# Fitting a helical minibinder to the strands of holo-ACP synthase

The site on holo-[acyl-carrier-protein] synthase from Opitutae posed a problem of mixed chemistry. Its β-strands intersperse greasy side chains with glycines and serines, so an 89-residue helical binder had to cover nonpolar surface while accommodating hydroxyls and backbone groups. Every structure and outcome here came from computation, and none was measured in an assay.

Target: MIDPTRIQGAVLGIGCDLVDIERIKQMHERHGERCLDRIYTAVERSYCMAMKNPYPSLAARFAAKEAVSKAFGTGIGREFGLQSLSVVKGEQGEPIAELDEQGRALLKKLGGTDVLLSLSHTANQAMAFAVVVHNPH

Starting binder: MARRLSELSSSRADEAAERILEALEEAGRRYGLSKEEVKEILRELMKRLMKELRGTPASEAADVVLEVVARYLREESFLRRFRRRRRRR

Predicted complex (target, then binder):
Amino acid sequence: MIDPTRIQGAVLGIGCDLVDIERIKQMHERHGERCLDRIYTAVERSYCMAMKNPYPSLAARFAAKEAVSKAFGTGIGREFGLQSLSVVKGEQGEPIAELDEQGRALLKKLGGTDVLLSLSHTANQAMAFAVVVHNPH
Amino acid sequence: MARRLSELSSSRADEAAERILEALEEAGRRYGLSKEEVKEILRELMKRLMKELRGTPASEAADVVLEVVARYLREESFLRRFRRRRRRR
Repeated sequence: MIDPTRIQGAVLGIGCDLVDIERIKQMHERHGERCLDRIYTAVERSYCMAMKNPYPSLAARFAAKEAVSKAFGTGIGREFGLQSLSVVKGEQGEPIAELDEQGRALLKKLGGTDVLLSLSHTANQAMAFAVVVHNPH
Repeated sequence: MARRLSELSSSRADEAAERILEALEEAGRRYGLSKEEVKEILRELMKRLMKELRGTPASEAADVVLEVVARYLREESFLRRFRRRRRRR
């Protein structure tokens, strides 16, 4: 019997990361824009730097890159780089994981179809939680 | 029409990072944990989460995360294993 509400994915991997916002701020202050260019995609930089205080959002996206790399089981390296994930905003403001060709290849290799993200921050820290899923529909 | 996964799971998935972060901060405050101890707790919590999440529907993942986080991060015996002796500092 096919259940019409059974659009269900299986969890294949998870990852989480916690980043000090001050660390991101100090990194930017010490190393300038080139540091951000190595870590963040143009879409991410454009979004974060338009904010009055960009560092919570930058930290959350740094955490997201680490979290997704852990969910893939690779960490940041040759198979999955810092820019392999770009966090974009969906129509309702939700974080969406966009992957480059390397990231999509890893996702397919694991049998996954999607990466789901949750981001949050306080005054001092940012956190990302990532889930790799197989959703056949 | 199928229900949007976001009405239940993605809305709660949006909360997952917030709830974990809030719970870690509360635990850190209650037990006087250092940043390194909190990171160790998070690593072990993620191992426990993956064991419980393996093979579960993605639509249920956020609820499972929140339930597991609430269970372990309020459990004194779990948190105490990560507290380091402070007299050496």

Each trial altered the parent sequence, meaning the best binder up to that point. Substitutions always refer to the binder.

## 1. I20->Y

I20, in helix 2, rested against target M127 and F129. The I20->Y variant, modelled in complex with the target, was seemingly a much weaker binder. Tyrosine found no lasting partner, the binder shifted, and its A17 lost hold of target S118 and L119. The ring was probably too bulky.

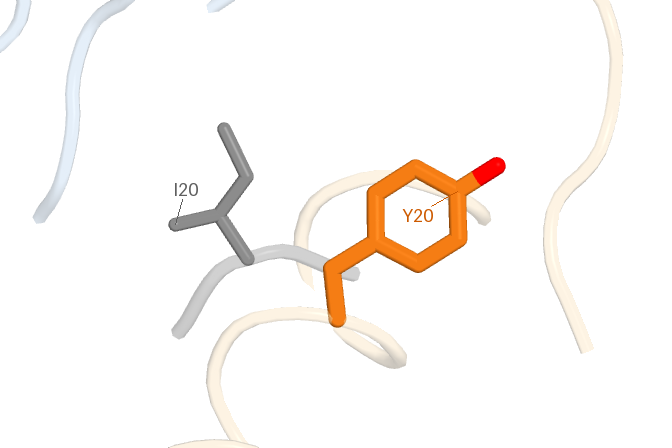
I20->Y with the old binder laid onto the new pose, old side chain gray and new orange; target residues, blue elsewhere, are too distant to draw. Each close-up shows one of several predicted models, with close polar atoms joined by dashes; the text follows the consensus of the predictions, so the two can differ.

## 2. L42->G

L42, in helix 3, lay on target C16 and M127. When introduced into this binder, L42->G was predicted to impair binding severely. Glycine kept neither contact, and the salt bridge to target D20 passed from binder K35 to K39. Removing the side chain likely left a cavity and loosened the helix.

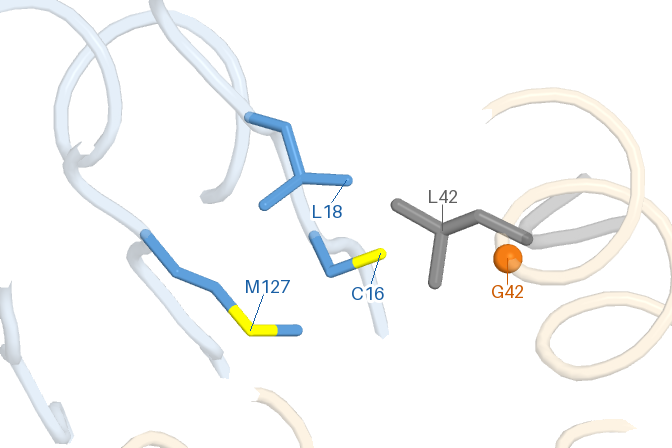
L42->G beside target C16, L18 and M127.

## 3. A13->H/A17->E/L21->T/E25->Y

Along helix 2, A13 grazed target S118, A17 met S118, L119 and M127, L21 covered S120 through T122 and M127, and E25 hydrogen-bonded to T122. With these substitutions in place, predicted binding fell steeply. No reliable pose emerged. Burying a charge at position 17 may have contributed, but no change was isolated.

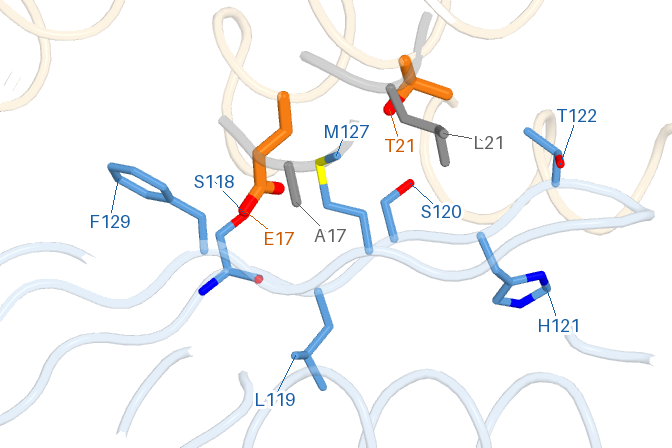
A17->E/L21->T laid onto the parent's pose, near target S118 through T122 and M127.

## 4. K39->H/R54->K/P57->L/A58->M

K39, R54 and P57 brushed target L18, V11 and G9, respectively. A58, in helix 4, made a backbone hydrogen bond with target G9 and touched V133. These substitutions greatly weakened predicted binding. The binder's placement became uncertain; methionine may have crowded the loop around target G9.

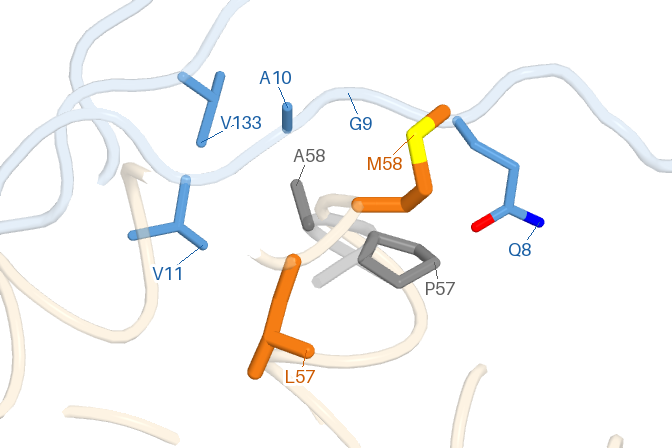
P57->L/A58->M laid onto the parent's pose, near target G9, V11 and V133.

## 5. E18->L

E18, in helix 2, only skimmed target S120. As for E18->L, the binder ended up binding far worse in the model. Leucine packed against S120 and hydrogen-bonded to it through the backbone, while binder A17 lost its bond to target S118 and its packing on L119 and M127. With contacts both gained and lost, the size of the drop remained unexplained.

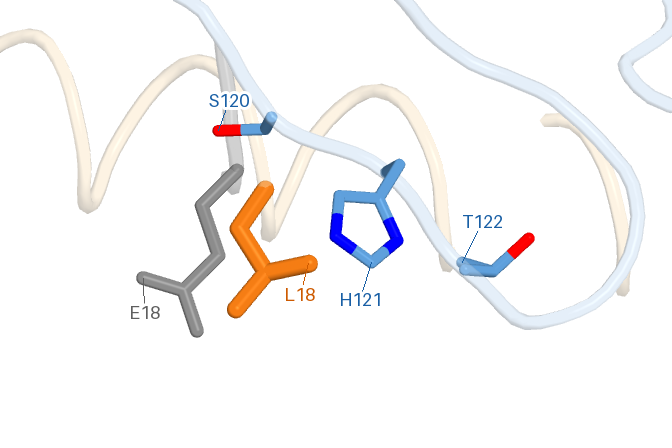
E18->L beside target S120, H121 and T122.

## 6. A13->P/A17->I/L21->F/E25->P

These helix 2 residues ran along target S118 through T122 and M127. The modelled variant was seemingly a far poorer binder and had no dependable pose. Proline lacks the amide hydrogen that helices rely on, so the prolines plausibly distorted helix 2, though the larger nonpolar residues could also have interfered.

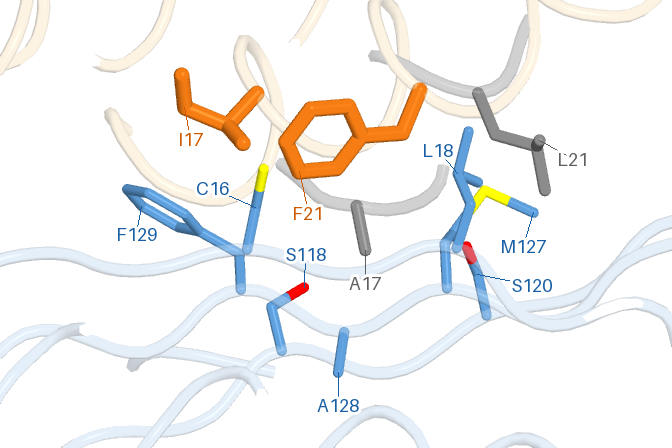
A17->I/L21->F near target L18, S118, S120, M127 and F129.

## 7. E15->A/R54->E/A58->P/V64->A

E15 and R54 lightly touched target S118 and V11, A58 bonded to the G9 backbone, and V64 had no regular partner. Introduced together, the substitutions were predicted to impair binding badly. Without a trustworthy pose, the effects of altered charge, proline and a smaller side chain could not be separated.

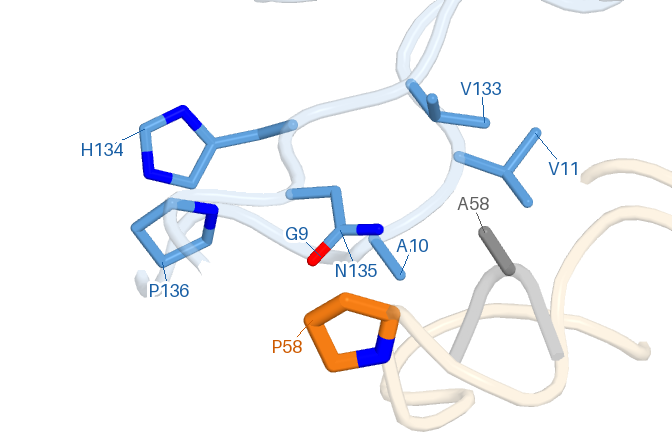
A58->P near target G9, V11, V133 and N135.

## 8. I20->F

I20 again started against target M127 and F129. With I20->F in place, predicted binding dropped sharply, and the binder could not be placed with confidence. Phenylalanine lacks tyrosine's hydroxyl, so their shared result pointed to ring size or shape as the difficulty.

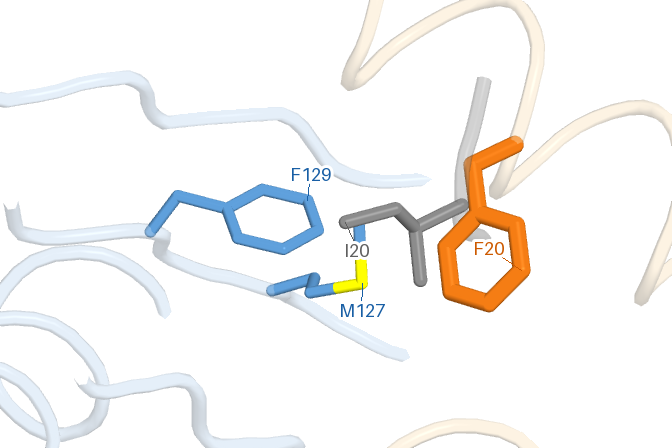
I20->F beside target M127 and F129.

## 9. A2->L/L21->Y/E25->Q/M46->L

A2 made no consistent contact, L21 and E25 met the region around target T122, and M46, in helix 3, spanned I14 through C16 and F129. The combination weakened predicted binding drastically and left the pose unresolved. Tyrosine's bulk or the loss of methionine's reach may have mattered.

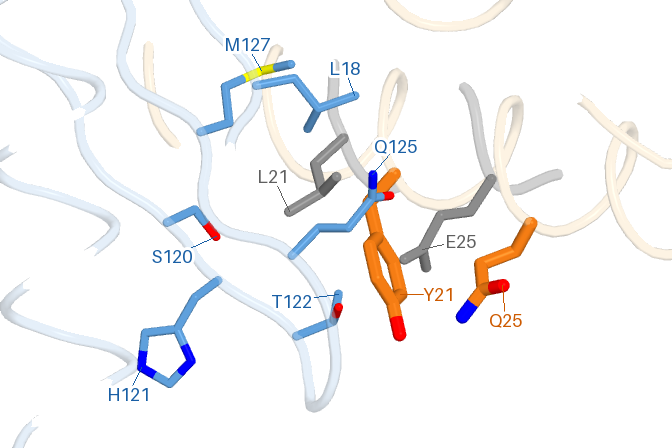
L21->Y/E25->Q laid onto the parent's pose, near target H121, T122 and Q125.

## 10. A13->S/E25->T/P57->H/V65->I

A13 and P57 grazed target S118 and G9, E25 bonded to T122, and V65, in helix 4, leaned on F129. After these substitutions, the binder ended up binding much worse in the model. It had moved: I65 now sat on target L18 and M127, and T25 only brushed V11. These modest changes apparently upset its alignment with the strands.

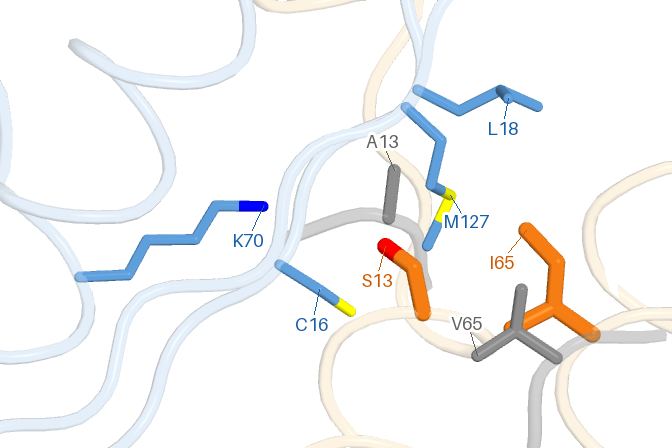
A13->S/V65->I near target C16, L18, K70 and M127, with the old binder laid onto the new pose.

## 11. A62->M

A62, in helix 4, made no sustained contact with the target. The A62->M variant, modelled in complex, was seemingly a stronger binder and became the parent sequence. Methionine reached target L116, L117, S118, F129 and V131. The pose shifted, costing binder D14 and A17 their backbone bonds to S118, while L21 gained target Q125 and A126. The long, flexible side chain probably covered nonpolar surface beyond alanine's reach.

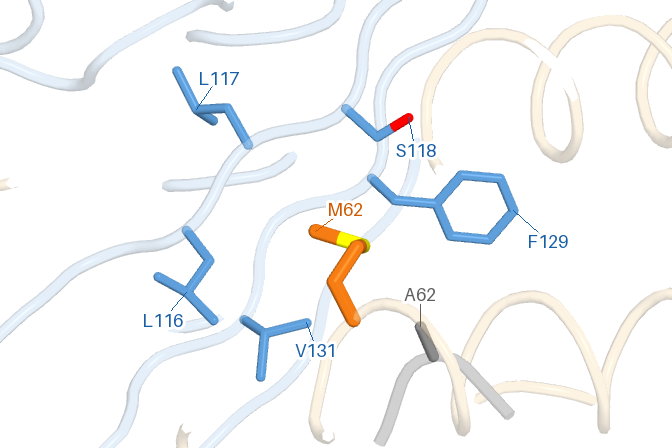
A62->M against target L116, L117, S118, F129 and V131.

## 12. L42->Q

L42 now rested on target C16 and L18. When introduced into this parent, L42->Q was predicted to impair binding heavily. Glutamine hydrogen-bonded to the C16 backbone but no longer packed on L18, and binder M62 lost target L116. Together with the glycine result, this suggested a need for nonpolar bulk that a hydrogen bond could not replace.

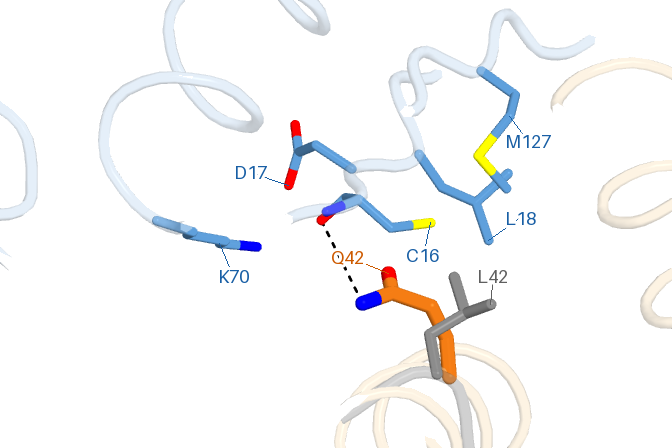
L42->Q beside target C16, L18 and M127.

## 13. A13->D/A17->V/E18->R/L53->V

The backbones of A13 and A17 bonded to target S118 and S120, E18 skimmed S120 and H121, and L53, in helix 3, lay on V11 and I14. With these substitutions in place, predicted binding rose, and all were carried into the new parent sequence. V17 packed across target S118, L119, S120, M127 and F129. D13 kept the backbone bond, R18 stayed peripheral, and V53 retained only light contact. Valine's fit at position 17 was a plausible cause, but was never tested alone.

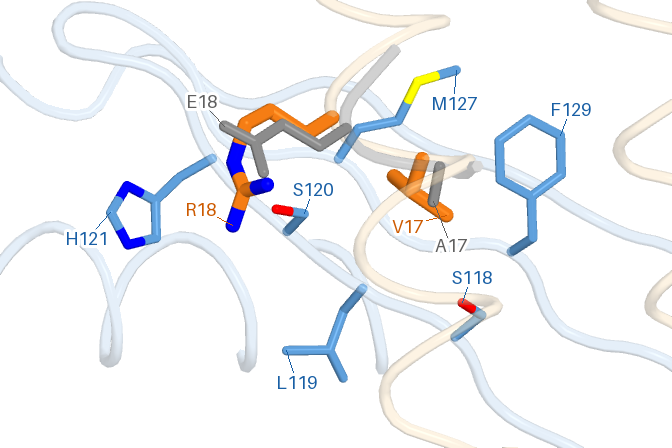
A17->V/E18->R near target S118 through H121, M127 and F129.

## 14. L5->F/S9->D/V65->E/L66->A

L5, in helix 1, touched target D114 and L116, and loop residue S9 bonded to the L117 backbone. V65 and L66 shared target F129, with V65 also on V131. These substitutions greatly weakened predicted binding. The pose moved, F5, D9 and A66 lost contact, and E65 retained only F129. Both the lost packing and a carboxylate against nonpolar surface were likely costs.

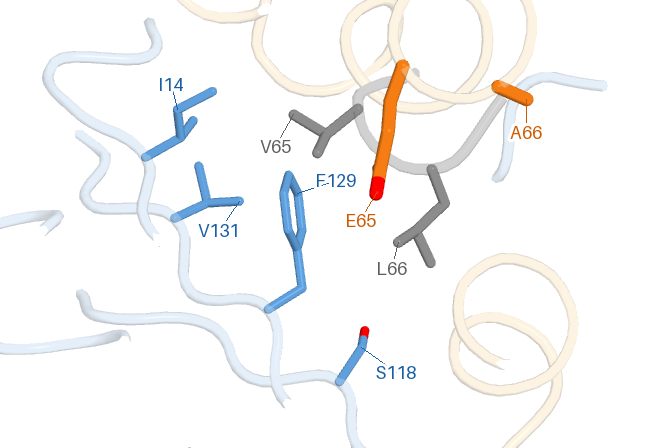
V65->E/L66->A near target I14, S118, F129 and V131.

## 15. M50->R

M50, in helix 3, stretched over target V11 through I14. As for M50->R, the binder ended up binding far worse in the model, with no credible pose. This uncharged, largely greasy stretch probably offered arginine's charge no compensation for leaving water.

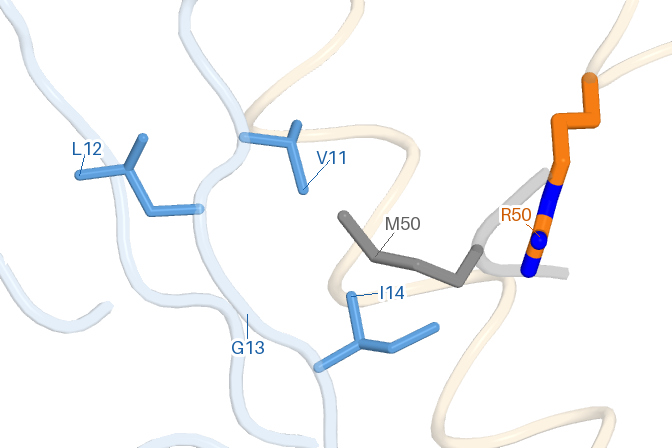
M50->R laid onto the parent's pose, beside target V11 through I14.

## 16. A58->P

A58 now nestled against target V133 and N135. The modelled A58->P variant was seemingly no different as a binder and was not kept. Proline preserved both contacts, and binder R54 gained a backbone bond with target V11. Helix starts often accept proline. Trial 7's loss may therefore have arisen from its other substitutions, although its parent differed.

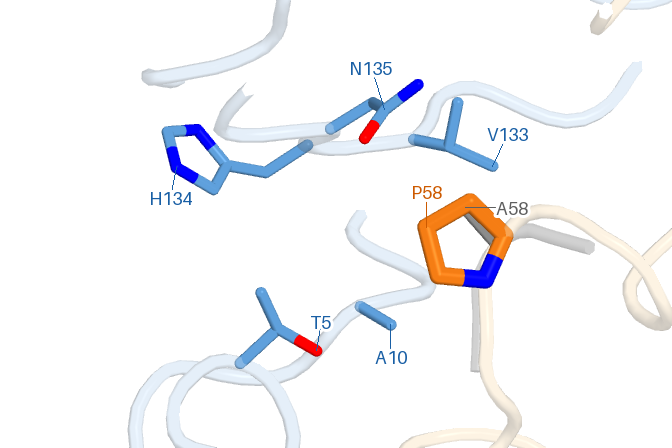
A58->P beside target V133, H134 and N135.

## 17. E25->Q

E25 touched and hydrogen-bonded to target T122. When introduced into this parent, E25->Q had essentially no effect on predicted binding and was not adopted. Glutamine bonded to target T122, N124 and Q125. The charge seemed dispensable, and the extra bonds perhaps merely replaced bonds to water.

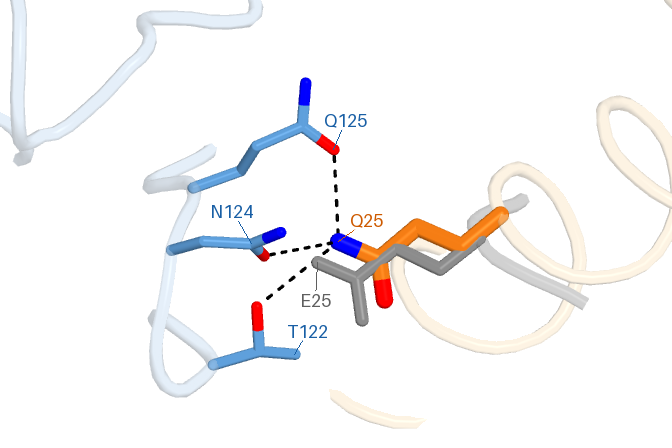
E25->Q beside target T122, N124 and Q125.

## What this target wants

The best design came from trial 13 and carried A13->D/A17->V/E18->R/L53->V/A62->M. It had a confidently modelled interface and was predicted to bind better than the starting binder.

Final binder: MARRLSELSSSRDDEAVRRILEALEEAGRRYGLSKEEVKEILRELMKRLMKEVRGTPASEAMDVVLEVVARYLREESFLRRFRRRRRRR

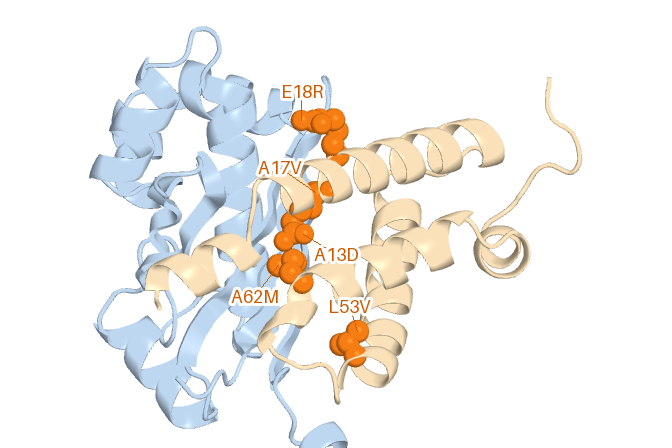
The final complex, target pale blue and binder pale orange, with side chains that differ from the start as orange spheres.

The predictions favored nonpolar side chains matched in size to the strands. Binder V17, I20, M62, V65 and L66 surrounded target F129, while L21 and L42 lay over L18 and M127, and M46 and M50 covered V11 through C16. Single substitutions gave the firmest guidance: methionine's reach at binder position 62, isoleucine over aromatics at 20, leucine over glycine or glutamine at 42, and methionine over arginine at 50. Valine at 17 had support only in combination.

Polar contacts completed the modelled interface: binder S9, D13 and D14 bonded along target L117 to S120, and binder K35 paired with target D20. Binder position 25 accepted glutamate or glutamine, and 58 alanine or proline. The predictions argued against leucine at 18, probably against prolines within helix 2, and against trading nonpolar packing for extra hydrogen bonds.